# Designing an antibody Fv against a KhpB N-terminal domain protein

The target was an RNA-binding protein KhpB N-terminal domain-containing protein from unclassified Candidatus Omnitrophota.

Target sequence: MEDSKNNCPQSGKLTSVETEGKTPQEAIKKALSTLGVARREVEVKILSEEEKGLFGMEGARPAKVRVTLRKNKKA

Starting heavy (HC) and light (LC) chains, each numbered sequentially: VH: EVQLQESGPSLVKPSQTLSLTCSVTGDSKTGVGWNWIRKFPGNKLEYMGYITQRGHTFYNPSLKSRISITRDTSKNQYYLQLNSVTTEDTATYYCAREDFIIDKTYWGQGTTLTVSS VL: DVLMTQTPLSLPVSLGDQASISCRSSQSLLDDTGDNRLEWYLQKPGQSPKLLIYKASNRSSGVPDRFSGSGSGTDFTLKISRVEAEDLGVYYCFQAKTRLSTFGAGTKLELK

Folding the sequences together gives this model.
């Protein structure tokens, strides 16, 4: 009867965040820091990848991701 | 540089509660998860559970009726409590701090607990 | 639960040998961004585990290039191109994909 032992606080109210970074990995790191959770607690959707090809200079398009807390669902 | 140190008793009697402390120093506030792992005699490693910066906990189902992981963020300390221990809980206990930069997981030196009458 | 099966469990070597350790997972370790959430650790006697390889193939800082990781999905390999005395100890694979992270049983690398 200890199923509630793995708690799931909803404080902070954020369950999803969109972040940008030089790479998708950097964007994900920012999101995890913002949400305060481990990688295995979230789903990640890459919204756009970084773009440095055309000009190769500062001002290249950053990567953008959406990071969402997993809900506790059946396997 | 982040450093972790486990502390607590080295000997506990069966049926008692084990309480361990992980003290974290040098933290740059980039941690996202604090984990407890133990190594049994014979070198088997078992993942016990974690607490995140947000306060989410997860416990290994094999331990869930006996384990609690808590924290005091003002002291930068993380606590493991394991109830109703038996000789099968004799192990070296480690805390490990997970960074949002995945490749920087920091481990404590470990503390050995013997459960014996 | 994700079962991690390491082979061999004991690997006797001579210094200078190449060593190869296999790890199989009962589920794919690819995450939703295409990274394999597989790590390799070495634990020497009297020390805590040290990270060698993360995301299946990336060497952690300070790890010599004689260590290499490969594989994807469910099959992973750690290779040591020339074993040195400092490489002796127990090697563990570890999956970090699921909330219940799991270790392989370990492979003891030891002298013949």
């Amino acid at each position: 009867m200890e199923d509630s032992k793995n708690n799931c606080p909803q404080s902070g109210k954020l369950t999803s965040v969109e972040t940008e970074g030089k790479t998708p990995q950097e964007a994900i790191k920012k999101a995890l820091s913002t949400l305060g959770v481990a990688r295995r607690e979230v789903e990640v959707k890459i919204l756009s990848e970084e773009e440095k090809g055309l000009f190769g200079m500062e001002g290249a398009r950053p990567a953008k991701v959406r990071v969402t807390l997993r809900k506790n669902k059946k396997a | 540089e982040v450093q972790l140190q486990e502390s607590g008793p080295s000997l506990v009697k069966p049926s008692q509660t084990l309480s361990l402390t992980c003290s974290v120093t040098g933290d740059s506030k980039t941690g996202v998860g604090w984990n407890w792992i133990r190594k049994f005699p014979g070198n088997k490693l078992e993942y016990m559970g974690y607490i995140t910066q947000r306060g989410h906990t997860f416990y290994n189902p094999s331990l869930k009726s006996r384990i609690s992981i808590t924290r005091d963020t003002s002291k930068n300390q993380y606590y493991l409590q394991l109830n109703s221990v038996t000789t099968e809980d004799t192990a070296t206990y480690y805390c490990a701090r997970e960074d949002f930069i995945i490749d920087k997981t920091y481990w404590g030196q470990g503390t050995t607990l013997t459960v014996s009458s | 639960d994700v079962l991690m099966t390491q082979t061999p469990l004991s690997l006797p070597v001579s210094l200078g040998d190449q060593a190869s350790i296999s790890c199989r997972s009962s589920q794919s370790l690819l995450d939703d961004t295409g990274d394999n959430r597989l790590e390799w650790y070495l634990q020497k006697p009297g020390q805590s585990p040290k990270l060698l390889i993360y995301k299946a193939s990336n060497r952690s800082s300070g790890v010599p290039d004689r260590f290499s990781g490969s594989g994807s999905g469910t099959d992973f390999t750690l290779k040591i191109s020339r074993v040195e005395a400092e490489d002796l100890g127990v090697y563990y694979c570890f999956q970090a994909k699921t909330r219940l992270s799991t270790f392989g049983a370990g492979t003891k690398l030891e002298l013949k």

Every structure and outcome here was predicted computationally, and none has been tested by experiment.

## Around target Arg39, Arg40 and Ser33

Round 1 put glutamate in place of HC Tyr50, arginine in place of HC Glu98, leucine in place of LC Asp35 and tyrosine in place of LC Arg37. The variant scored far below the starting design and could not be docked reliably. HC Tyr50, in CDR-H2, had rested against target Arg40 and Glu41 and hydrogen bonded to the latter, while HC Glu98, in CDR-H3, had formed a salt bridge with target Arg40. Both replacements probably brought like charges together, though the two CDR-L1 edits may also have contributed.

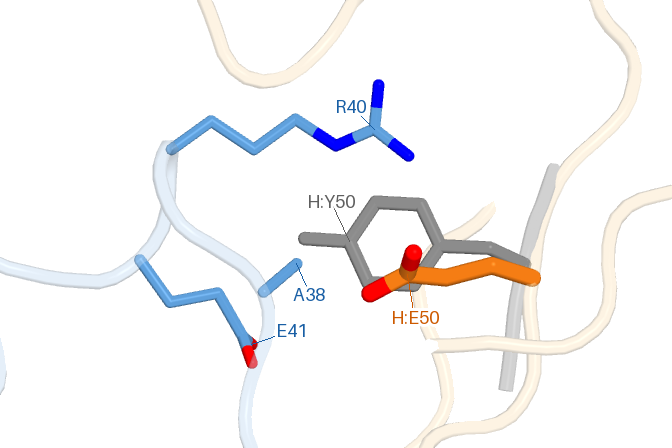
Glutamate in place of HC Tyr50, overlaid on the earlier pose near target Ala38, Arg40 and Glu41, with the old side chain gray, the new one orange and the target blue. Dashes in these pictures mark polar contacts in a single prediction; the discussion ignores those that don't recur across predictions.

Round 2 tried tyrosine in place of HC Phe100 in CDR-H3, and computed binding stayed about level. Both rings lay against target Lys29 and Ser33 on a helix. The added hydroxyl hydrogen bonded to that serine without evident benefit, so the starting design was kept.

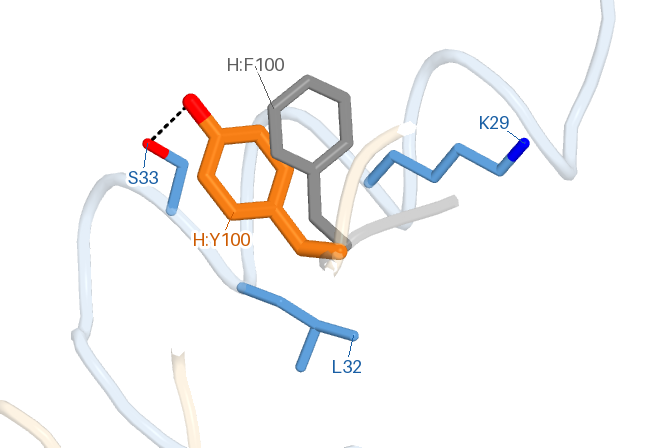
Tyrosine in place of HC Phe100, with target Lys29, Leu32 and Ser33.

## The target's Val44 strand and the CDR-H2 side

With arginine in place of HC Tyr59 and isoleucine in place of LC Thr33, round 3 scored above the start, and both edits were carried forward. In CDR-L1, the threonine had touched only target Val44, whereas isoleucine also reached Ile28 and Ile46, a hydrophobic patch suited to a branched nonpolar side chain. In CDR-H2, the arginine gave up the tyrosine's contacts with target Lys5 and Asn6 and merely grazed Ala75. The isoleucine seemed the likelier source of the gain, but neither edit was tested alone.

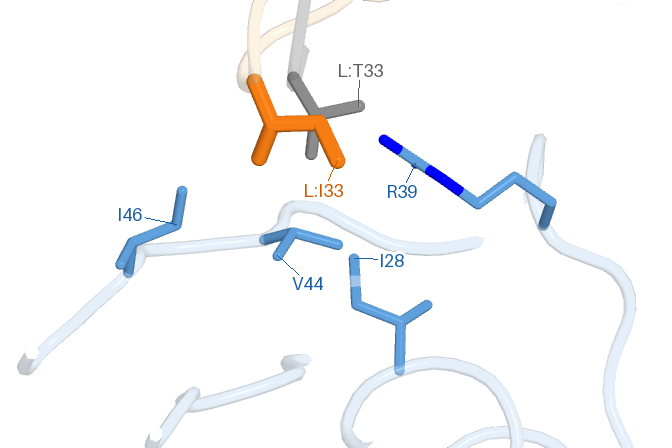
Isoleucine in place of LC Thr33, with target Ile28, Arg39, Val44 and Ile46.

Tyrosine in place of HC Phe58, in round 4, scored on a par with the best design so far and was not kept. This CDR-H2 phenylalanine had only brushed target Ala75, and the tyrosine found no lasting partner.

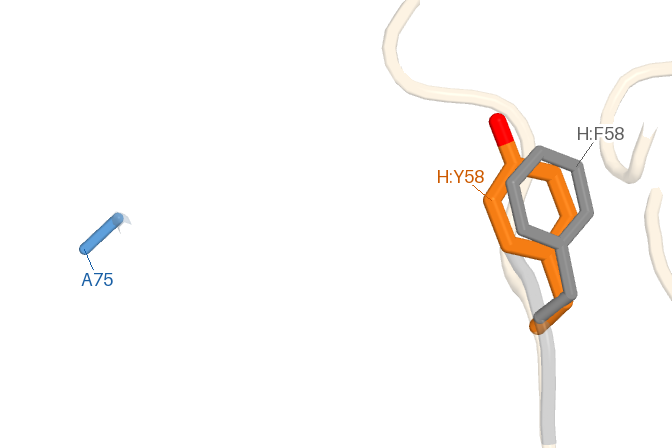
Tyrosine in place of HC Phe58, with target Ala75.

Round 5 paired leucine in place of HC Arg54 with alanine in place of HC Ile102. Computed binding went down sharply, leaving no dependable pose. From CDR-H2, the arginine had hydrogen bonded to the backbone of target Gly12, Leu14 and Gly36 and nestled against Val37. A leucine side chain cannot donate hydrogen bonds, which made it the main suspect. HC Ile102 had no stable target contact, though it may have supported CDR-H3.

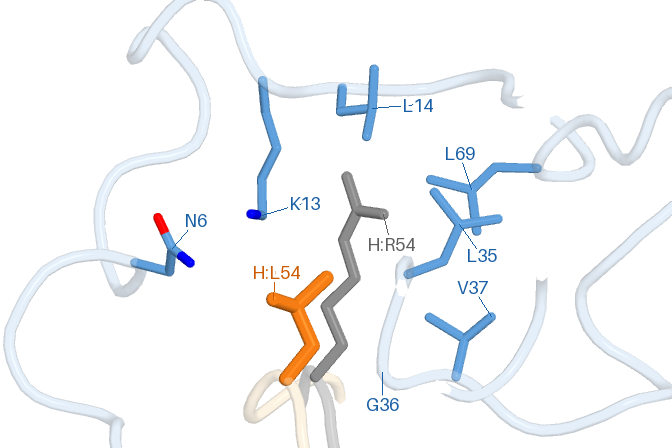
Leucine in place of HC Arg54, with target residues including Leu14, Gly36 and Val37.

In round 6, histidine in place of HC Arg54 scored far below the best design so far. Histidine hydrogen bonded to the backbone of target Leu35 and Gly36 but no longer reached Gly12 or Leu14. Contacts from HC His56 to target Leu69 and HC Phe100 to target Leu32 also disappeared. This single edit suggested that arginine's reach and multiple hydrogen bond donors mattered here.

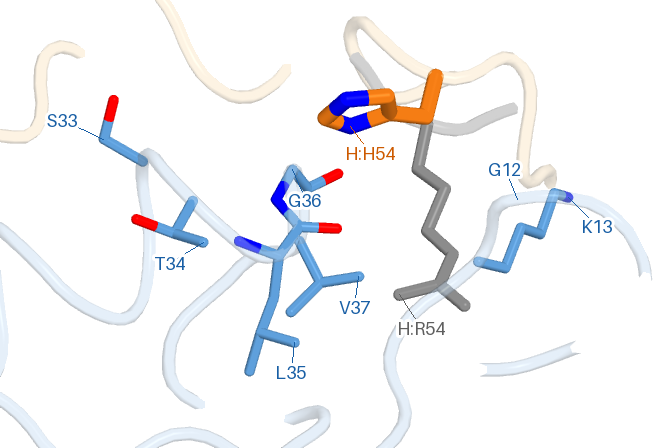
Histidine in place of HC Arg54, with target residues including Gly12, Leu35, Gly36 and Val37.

Round 7 combined lysine in place of HC Arg54, leucine in place of HC Phe58, asparagine in place of LC Asp32 and lysine in place of LC Ile33. Computed binding went down, and the antibody adopted a different pose. The first three positions now had no consistent contacts, so LC Asp32's salt bridge to target Arg39 and hydrogen bond to the Val44 backbone were gone. LC Lys33 left the hydrophobic patch for the backbone of target Glu50. With so much moving, no single edit could be blamed.

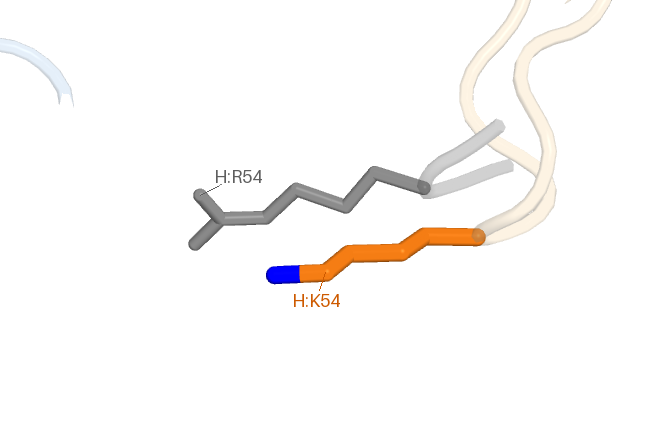
Lysine in place of HC Arg54, with the old binder overlaid on the new pose and no target residue near enough to draw.

## Target Arg39 and Glu41

Round 8 placed glutamate in place of LC Asp31 in CDR-L1. It scored far below the best design so far, with no trustworthy pose. The aspartate had formed a salt bridge with target Arg39. Since glutamate keeps the charge and adds just one methylene, the site probably demanded a precise geometry.

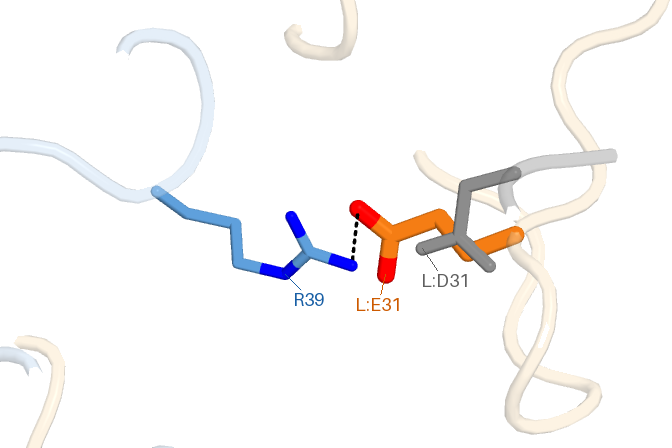
Glutamate in place of LC Asp31, with target Arg39.

Round 9 tried asparagine in place of HC Thr52 in CDR-H2. Computed binding went up, making this the best design so far. Threonine had hydrogen bonded to the backbone of target Gly36. Asparagine kept the contact with target Val37 but hydrogen bonded to Glu41 instead, and its neutral amide plausibly made a good donor for that carboxylate. Nearby, HC Arg54 gained contact with target Leu35, while HC His56 lost target Leu69.

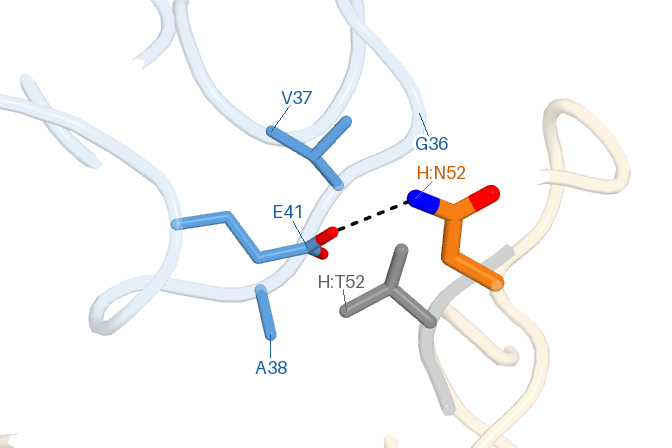
Asparagine in place of HC Thr52, with target Gly36, Val37, Ala38 and Glu41.

Glutamate in place of HC Asn52 followed in round 10, and computed binding went down steeply. No convincing pose emerged. The edit replaced a hydrogen bond donor with a longer, negative side chain beside target Glu41, so repulsion was a likely cause.

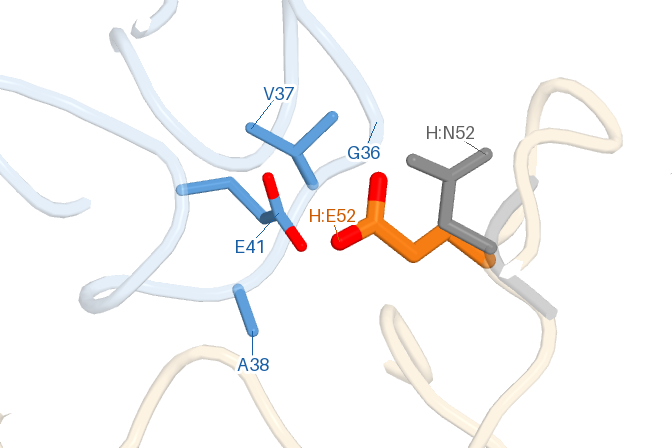
Glutamate in place of HC Asn52, with target Gly36, Val37, Ala38 and Glu41.

In round 11, threonine in place of LC Asp31 scored below the best design so far. The salt bridge to target Arg39 dwindled to a faint touch. Neutral threonine cost less than glutamate had, suggesting that a short side chain mattered here as well as a negative charge.

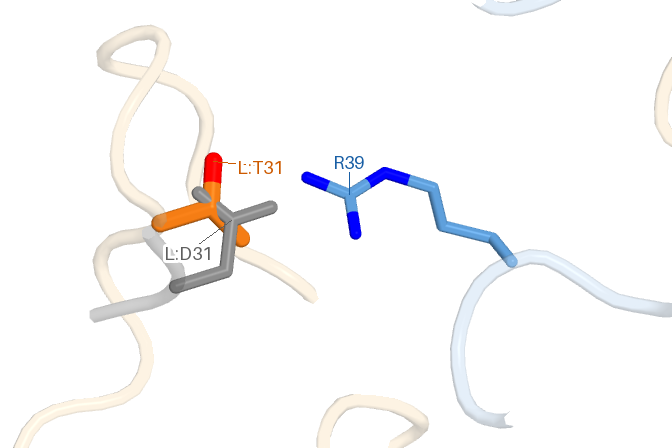
Threonine in place of LC Asp31, with target Arg39.

## The rim and the light chain loops

Round 12 returned to tyrosine in place of HC Phe58, now alongside HC Asn52. Computed binding was essentially unchanged, and the phenylalanine stayed. Neither ring held a contact with the target, so the hydroxyl apparently had nothing to engage.

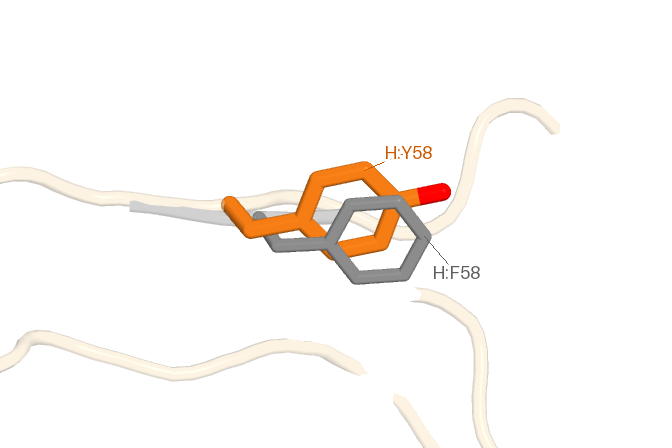
Tyrosine in place of HC Phe58, with no target residue near enough to draw.

Round 13 brought lysine in place of HC Tyr50, serine in place of HC Gly55, lysine in place of LC Ile33 and aspartate in place of LC Lys97. The result scored far below the best design so far and had no reliable pose. One lysine removed the aromatic ring beside target Arg40 and Glu41, and the other put a charge where isoleucine had covered the hydrophobic patch. Either could have hurt. HC Gly55 had made no lasting contact and LC Lys97 had only skimmed target Arg40, but their edits could not be ruled out.

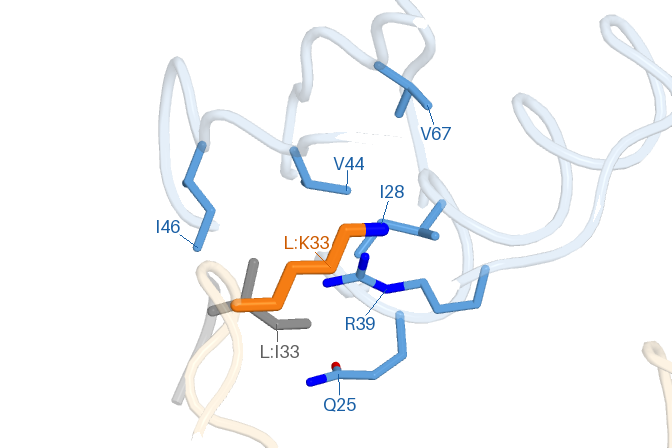
Lysine in place of LC Ile33, overlaid on the earlier pose near target residues including Ile28, Val44 and Ile46.

With tryptophan in place of LC Asp32 and tyrosine in place of LC Ser101, round 14 saw computed binding go down. The tryptophan spread across target Ile28, Arg39, Glu43 and Val44, and the CDR-L3 tyrosine packed against and hydrogen bonded to target Arg40. However, both LC Asp31 and position 32 lost their salt bridges to target Arg39, and HC Asp103 switched to that arginine from target Lys29. The added bulk apparently did not repay the lost polar pairings.

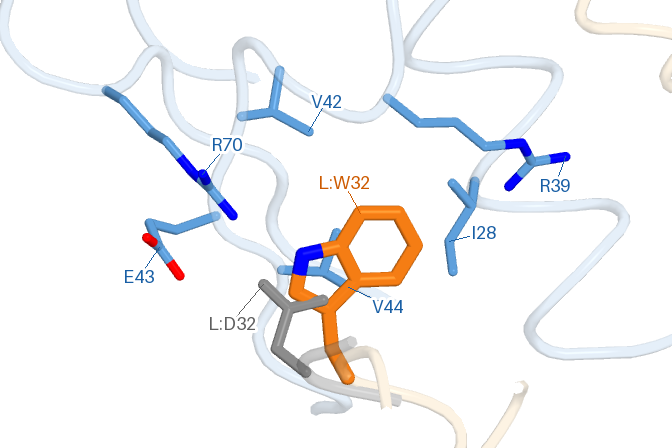
Tryptophan in place of LC Asp32, with target residues including Ile28, Arg39, Glu43 and Val44.

## The target's Gln25 to Ser33 helix and the loop beyond

Round 15 introduced alanine in place of HC Gly33, tyrosine in place of HC Phe100, glutamate in place of LC Asp35 and threonine in place of LC Ala96. It scored above the best design so far, and all four edits were carried forward. The longer CDR-L1 glutamate turned a glancing contact with target Gln25 into a hydrogen bond. The tyrosine lay against target Lys29 as well as Ser33, although HC Asp103 lost its salt bridge to that lysine. HC Ala33 and LC Thr96 only grazed target Ala38 and Arg40, respectively. The tyrosine alone had made no difference in round 2, and the credit here could not be divided.

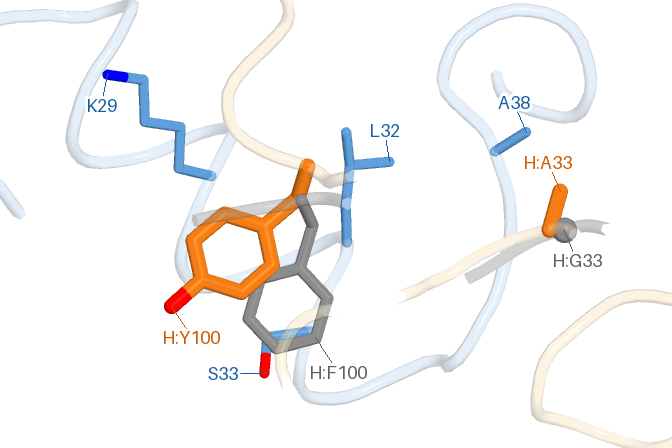
Tyrosine in place of HC Phe100 and alanine in place of HC Gly33, with target Lys29, Leu32, Ser33 and Ala38.

Round 16 tested glutamine in place of HC Val32 and tryptophan in place of LC Arg37. It scored about even with the best design so far and was not adopted. The CDR-H1 glutamine still touched target Val37, and the CDR-L1 tryptophan still lay against target Arg39, now without a like charge beside it. HC Tyr100 shifted from target Lys29 and Ser33 toward Leu32, Ala38 and Arg39, so gains and losses may have cancelled.

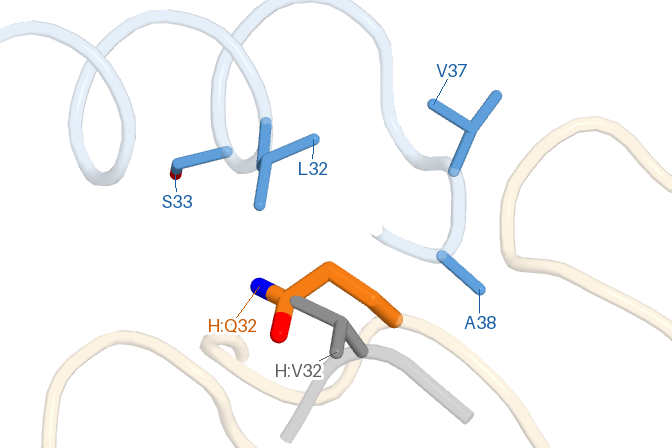
Glutamine in place of HC Val32, with target Leu32, Ser33, Val37 and Ala38.

## What this target wants from a binder

The best design came from round 15. It scored far above the start, with a moderately confident predicted interface.

Its sequence: VH: EVQLQESGPSLVKPSQTLSLTCSVTGDSKTGVAWNWIRKFPGNKLEYMGYINQRGHTFRNPSLKSRISITRDTSKNQYYLQLNSVTTEDTATYYCAREDYIIDKTYWGQGTTLTVSS VL: DVLMTQTPLSLPVSLGDQASISCRSSQSLLDDIGENRLEWYLQKPGQSPKLLIYKASNRSSGVPDRFSGSGSGTDFTLKISRVEAEDLGVYYCFQTKTRLSTFGAGTKLELK

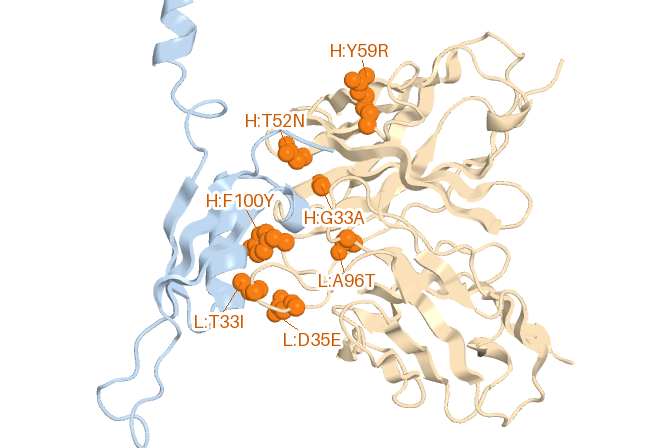
The whole final complex, with the target pale blue, the binder pale orange and side chains that differ from the start as orange spheres.

The predictions favored short acidic side chains at LC Asp31 and Asp32 for target Arg39, and HC Glu98 for target Arg40, which HC Asn35 and Tyr47 also hydrogen bonded. Target Glu41 was best matched by neutral donors, HC Tyr50 and Asn52, and the backbone around target Leu14 and Gly36 by HC Arg54. The evidence was firmest at LC 31, HC 52 and HC 54, which were each edited alone.

Less directly, the predictions favored nonpolar LC Ile33 on target Ile28, Val44 and Ile46, an aromatic ring at HC 100 against the helix, and LC Glu35 reaching target Gln25. They argued against an acid beside target Glu41, lysine on the hydrophobic patch, lengthening LC Asp31, replacing HC Arg54, and trading salt bridges for bulk.